Client: The target is Nitrososphaera output domain-containing protein: MVDAETLAEAILDSLKEIFGPPVFHSLMELIAEDYLGEMDARTAIIERPDLFERAFVGLLGEAGKKILADICEGLCAEFLLDENAADLKTGDLAECMAIIIPKS

The starting nanobody, numbered sequentially, is: EVQLQASGGGFVQPGGSLRLSCAASGYDLSTYGMGWFRQAPGKEREFVSAISAGSGGTTYYADSVKGRFTISRDNSKNTVYLQMNSLRAEDTATYYCAPWVEGLPPEVLIRLGYWGQGTQVTVSS

Predicted structure:
């Protein structure tokens, strides 16, 4: 069974692997402090993935958009093995999570 | 925790050379990259050079240092080096090493603010 908490941990693990622990930690703190108000990054991914993505892409630009798209593609391949995975052509994190959660 | 120690700075005349070292602990250079940044008095910190993860590592250079500086690493010592040749007065700065992530713009990495101690390079006659 895949729920939003499981996906959030997978997303955070992927980001930590991409950036490495020190850059990942600094980046999540910056996003939370400057863009998410009182919400931390994990909670934002679970409850407001649209807000997290906006903040992430707003900070990192095109590189951030590509990173989220790659993560979404990997999540769909792991948890969703049908043709709907191919419809995710951008780093639309909220759409990706919405597709995966109902099918698991 | 991650610790980054830059060393090897000093005073040198224009045209001279220096070799900087950055020893890392808690940060595996075989898996992650490293970069050099510098900050002159009264100026913002700027990107100098970087080397990506892996044994072969892709190297990157700011236009202002291309052809004069060479970045390299020794993964067995978890250390990155910056060989600086043909030094100019404008190279005078405090040099910092920091984690570097391929695909992120250098200006974003500067904003993240993860920095160890720097080493001073002064180029003056």

Consultant: All structures and binding effects here are predicted; none are measured.

Client: In the first step, does predicted binding survive Y32F/P105E/L112P intact?

Consultant: No, it weakens, with no reliable pose. Originally, Y32 in CDR1 rests against target F19, G20 and P21. In CDR3, P105 makes no steady contact, while L112 covers target S26, L27 and L30. Proline there may shrink that contact and distort the loop.

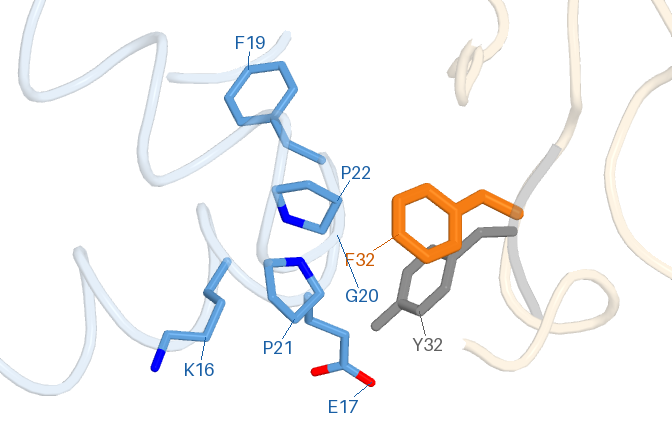
Y32F overlaid on the earlier pose near target F19, G20 and P21, with the old side chain gray, the new orange and the target blue. Here and below, any dashes link polar atoms that lie close in one sampled model; a bond that most other predictions lack is treated as absent in the text.

Client: Does P99I/L109F reduce the binder's predicted affinity?

Consultant: Yes, and no dependable pose emerges. CDR3's P99 sits against target P22 and V23, whereas L109 has no lasting contact. Proline's rigidity may help shape the loop.

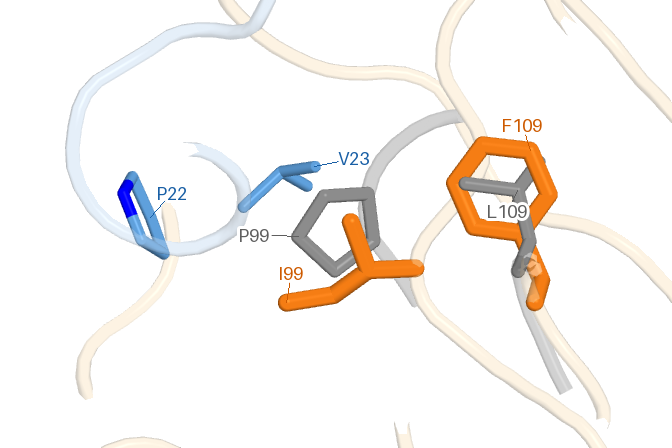
P99I/L109F near target P22 and V23.

Client: Would Y27P/L112T/Y114W be expected to bind better or worse than the running best?

Consultant: Worse, with its placement uncertain. Y27 in CDR1 and Y114 in CDR3 both meet target P22 beforehand. Both change, and L112 becomes smaller and more polar, so several hydrophobic contacts are disturbed together.

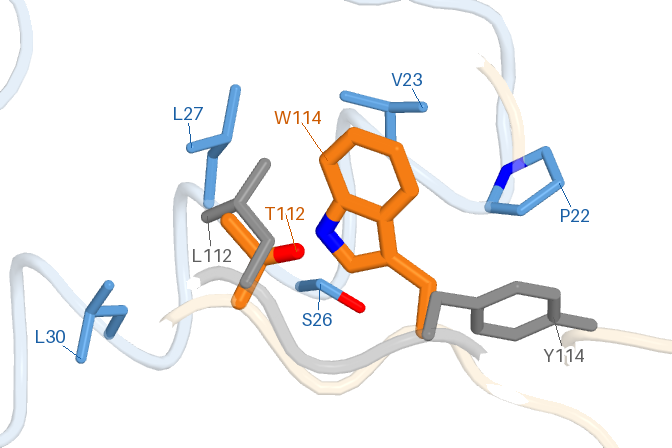
L112T/Y114W near target P22, S26, L27 and L30.

Client: Does modelled binding hold up under P99R/G103K/L109V?

Consultant: No, it weakens, again without a trustworthy pose. P99 gives up its ring beside target P22 and V23, and CDR3's G103 previously just grazes target A63. Adding charges near this largely nonpolar surface may be costly.

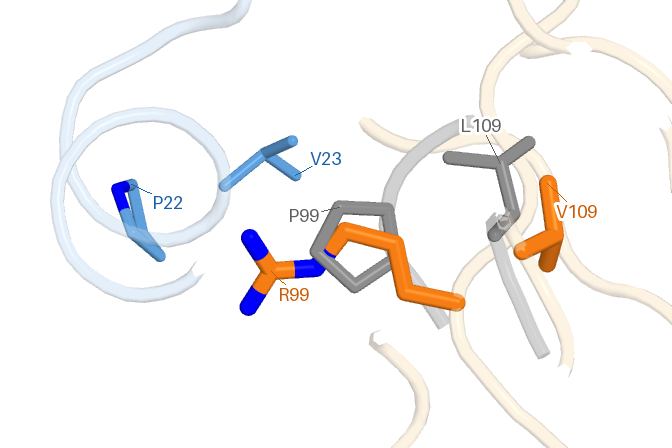
P99R/L109V near target P22 and V23.

Client: Does V108I/R111K/L112F lower predicted affinity?

Consultant: No, it stays about level, so the running best stands. In CDR3, I108 keeps valine's contact with target L60, and K111, like arginine, only brushes target L59. F112 retains target L27 and L30, trading S26 for V23 and L60. These conservative replacements seem tolerated.

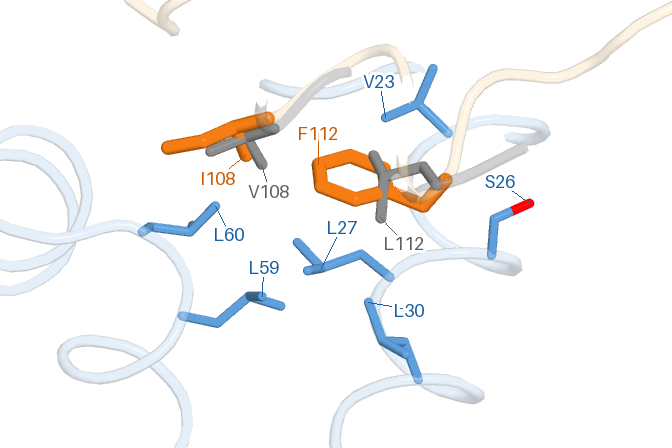
L112F/V108I near target V23, L27, L30 and L60.

Client: Is G103L/G113D/Y114G predicted to bind better or worse?

Consultant: Better, making it the running best. L103 reaches target F19, plausibly burying more hydrophobic surface than glycine. Previously without steady contact, binder position 113 gains a backbone hydrogen bond to target S26, although its aspartate lies near the similarly charged target E29. G114 gives up target P22, and binder P99 loses target V23. Which mutation drives the gain is unresolved.

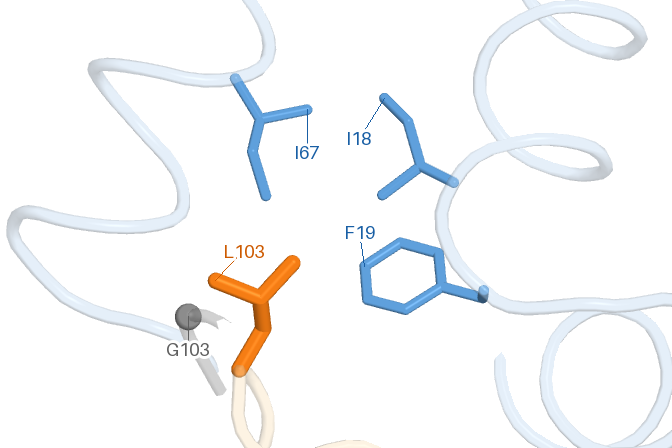
G103L near target I18, F19 and I67.

Client: Does predicted binding withstand L103G/R111G?

Consultant: No, it weakens sharply, leaving no credible pose. In the running best, R111 lies against target L30 and forms a salt bridge with target D34. Glycine can supply neither, nor replace L103's contact with target F19.

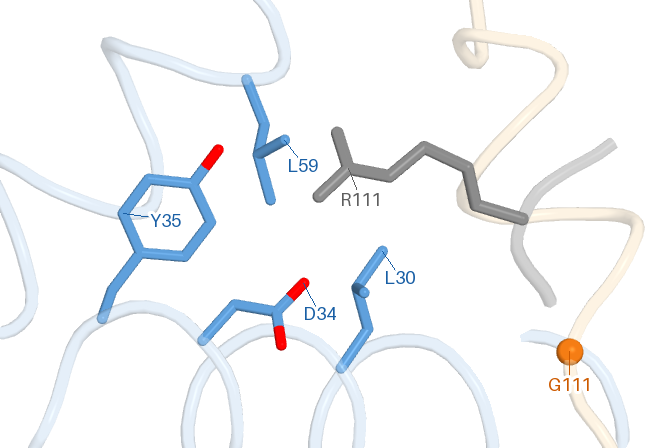
R111G overlaid on the earlier pose near target L30 and D34.

Client: Does L104V/D113Q cost any predicted affinity?

Consultant: No, it raises it, and both mutations carry forward. In CDR3, V104 keeps target F19 but loses leucine's contact with L60. Q113 preserves the backbone hydrogen bond to target S26 while removing the negative charge near E29. Relieved repulsion is a plausible explanation, though not isolated.

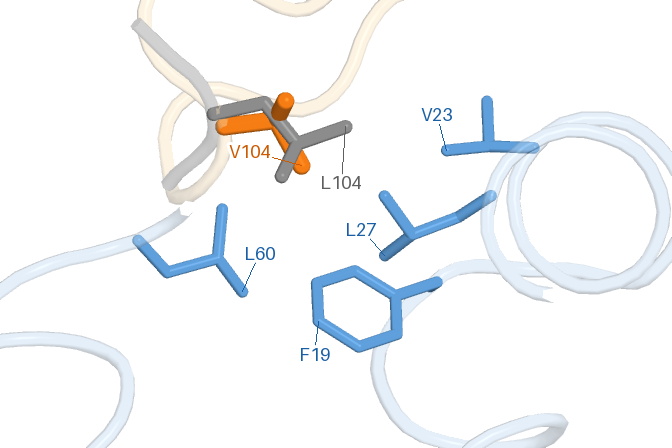
L104V near target F19 and L60.

Client: Would V101W/L112H bind better or worse in the predictions?

Consultant: Far worse, with no convincing pose. CDR3's V101 fits against target F19 and V23, where tryptophan may be too bulky. Histidine also brings polarity to L112's place beside target L27 and L30.

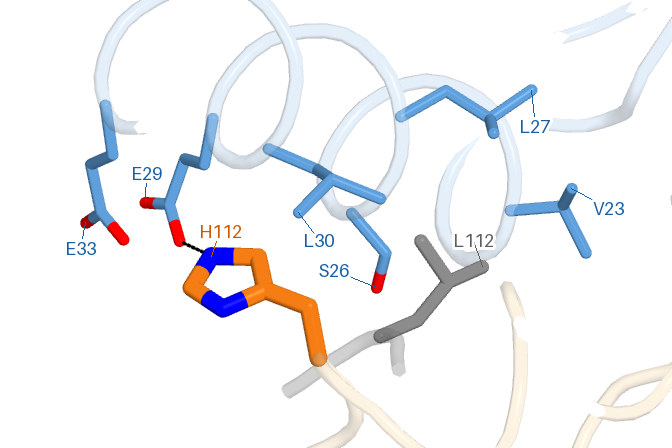
L112H near target S26, L27 and L30.

Client: Does computed binding survive V101W/L112H/Q113Y?

Consultant: No, it falls steeply, and the pose is unreliable. The added tyrosine replaces Q113, whose backbone bonds to target S26, and fails to rescue the other two mutations.

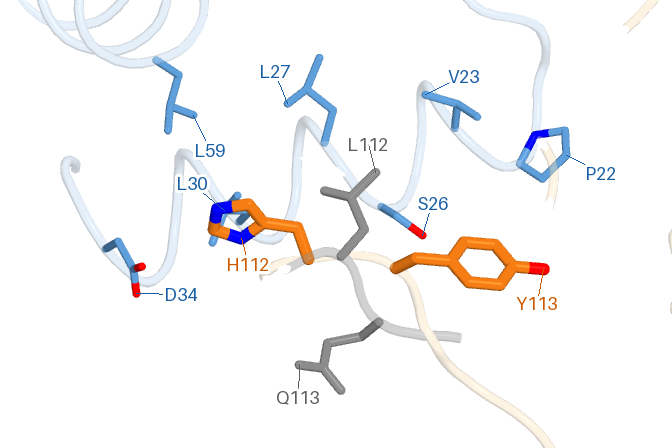
L112H/Q113Y overlaid on the earlier pose near target S26, L27 and L30.

Client: Does Y32F/L103I reduce expected affinity?

Consultant: No, it raises it, giving a new running best. Where L103 now only skims the target, I103 settles against F19, A63 and I67, perhaps because its branching fits better. Binder position 32 shifts from target G20 to P22. Binder Y27 gains target P21 and binder L109 gains target V23, while Q113 loses its hydrogen bond. Y32F also appears in the weaker first step, so its companions seem to matter.

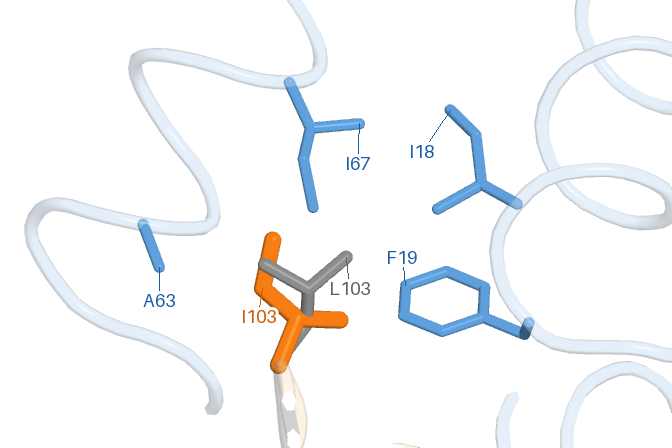
L103I near target F19, A63 and I67.

Client: On this background, is V101W/L112H/Q113Y predicted better or worse than the running best?

Consultant: Far worse, without a dependable pose. Q113 has no steady contact to lose now, which points toward disrupted packing of V101 on target F19 and V23, or L112 on L27 and L30.

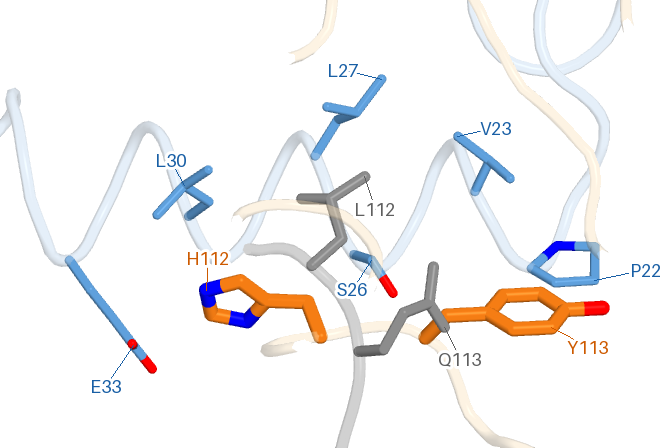
L112H/Q113Y near target S26, L27 and L30.

Client: Does predicted binding come through T31Y/P99M intact?

Consultant: No, it drops greatly, and placement is uncertain. CDR1's T31 touches target P21, and P99 touches target P22. Larger replacements may crowd these prolines, or CDR3 may miss its own proline's stiffness.

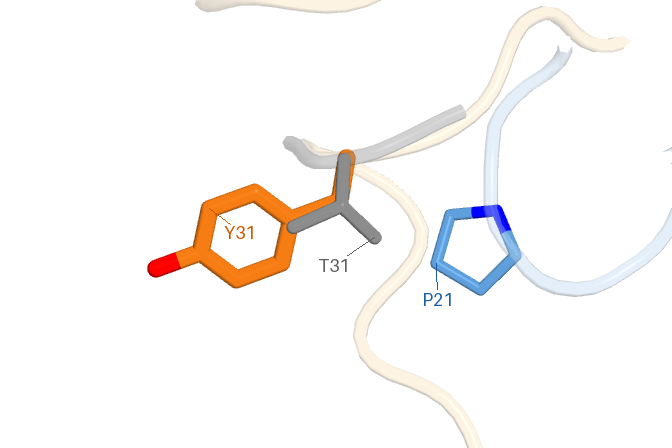
T31Y overlaid on the earlier pose near target P21.

Client: Does F32Y/L112H lower modelled affinity?

Consultant: Yes, though a pose persists. H112 touches and hydrogen-bonds to target S26 but loses L27 and L30, probably a poor exchange. Y32 moves from target P22 to F19 and G20, while binder Y27 loses target P21 and binder L109 loses target V23. The milder decline suggests V101W contributes to the earlier steep ones.

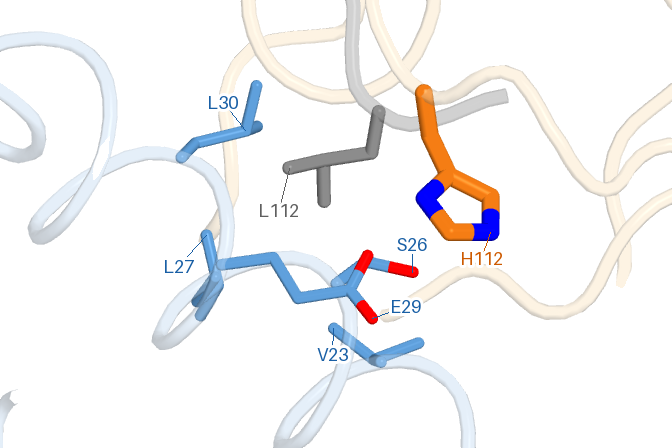
L112H near target S26, L27 and L30.

Client: Would F32W/L112F be expected to bind better or worse?

Consultant: Better, and it becomes the running best. W32 leaves target P22 and spans F19, G20 and P21. F112 keeps target S26, L27 and L30 and adds V23. The broader rings may offset binder Y27 losing target P21 and binder L109 losing target V23. L112F appears earlier in a neutral combination, so neither mutation earns sole credit.

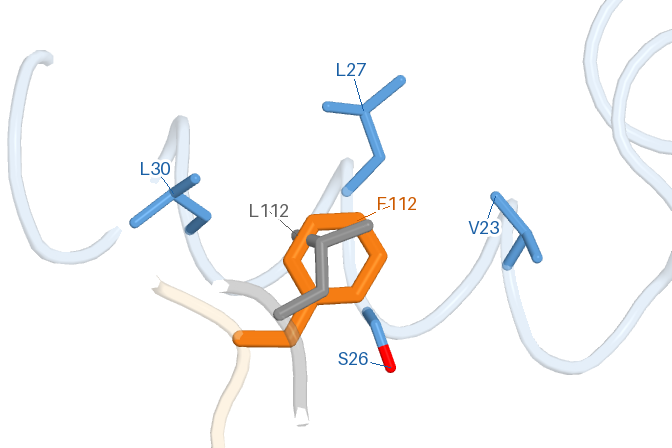
L112F near target V23, S26, L27 and L30.

Client: Does predicted binding survive V101W/R111V/Q113R?

Consultant: No, it weakens greatly, with no reliable pose. Tryptophan may crowd V101's contact with target V23, and valine cannot reproduce R111's salt bridge to target D34. Arginine in place of Q113, which only grazes target S26 and E33, brings no rescue.

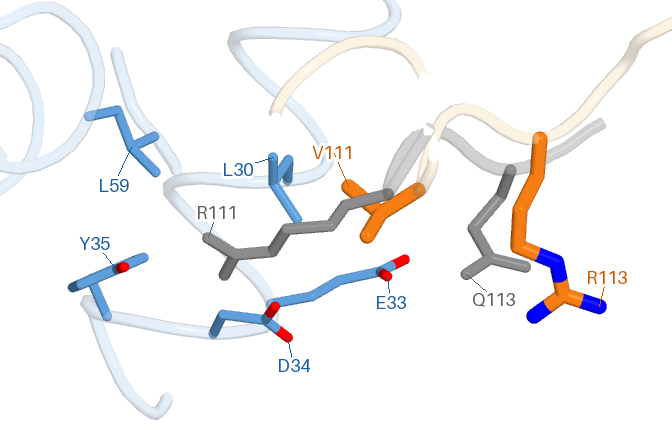
R111V/Q113R overlaid on the earlier pose near target L30, E33 and D34.

Client: Which design is best overall?

Consultant: The one carrying Y32W/G103I/L104V/L112F/G113Q/Y114G relative to the start. It is predicted to bind far better, with a confidently modelled interface: EVQLQASGGGFVQPGGSLRLSCAASGYDLSTWGMGWFRQAPGKEREFVSAISAGSGGTTYYADSVKGRFTISRDNSKNTVYLQMNSLRAEDTATYYCAPWVEIVPPEVLIRFQGWGQGTQVTVSS

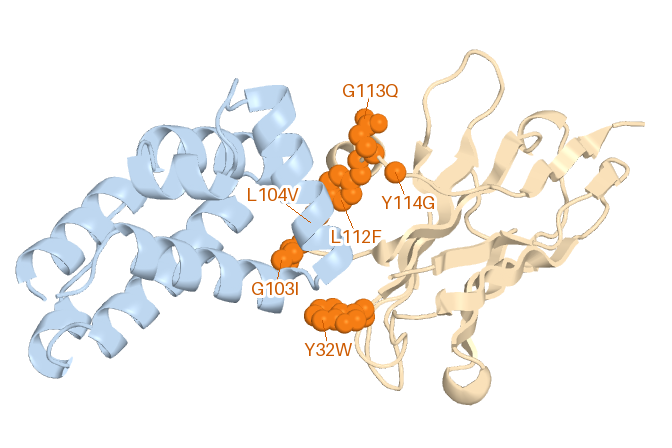
The final complex, with the target pale blue, the binder pale orange and side chains differing from the start as orange spheres.

Client: What does this target want from a binder?

Consultant: The predictions favor hydrophobic coverage of its helices, with a charged partner for target D34. In the binder, that means aromatic W32 over target F19 through P21, and V2, Y27 and P99 around target P22. It means compact, branched side chains at 101, 103, 104 and 108, meeting target V23, F19, L59 and L60. Leucine or phenylalanine at 112 covers target L27 and L30, while R111 supplies the salt bridge.

The predictions disfavor combinations that replace P99, put tryptophan at 101, strip the positive charge from 111, or put proline or a polar residue at 112. A neutral side chain at 113 may also suit target E29 better than an acidic one. Because every step combines mutations, these preferences remain inferences.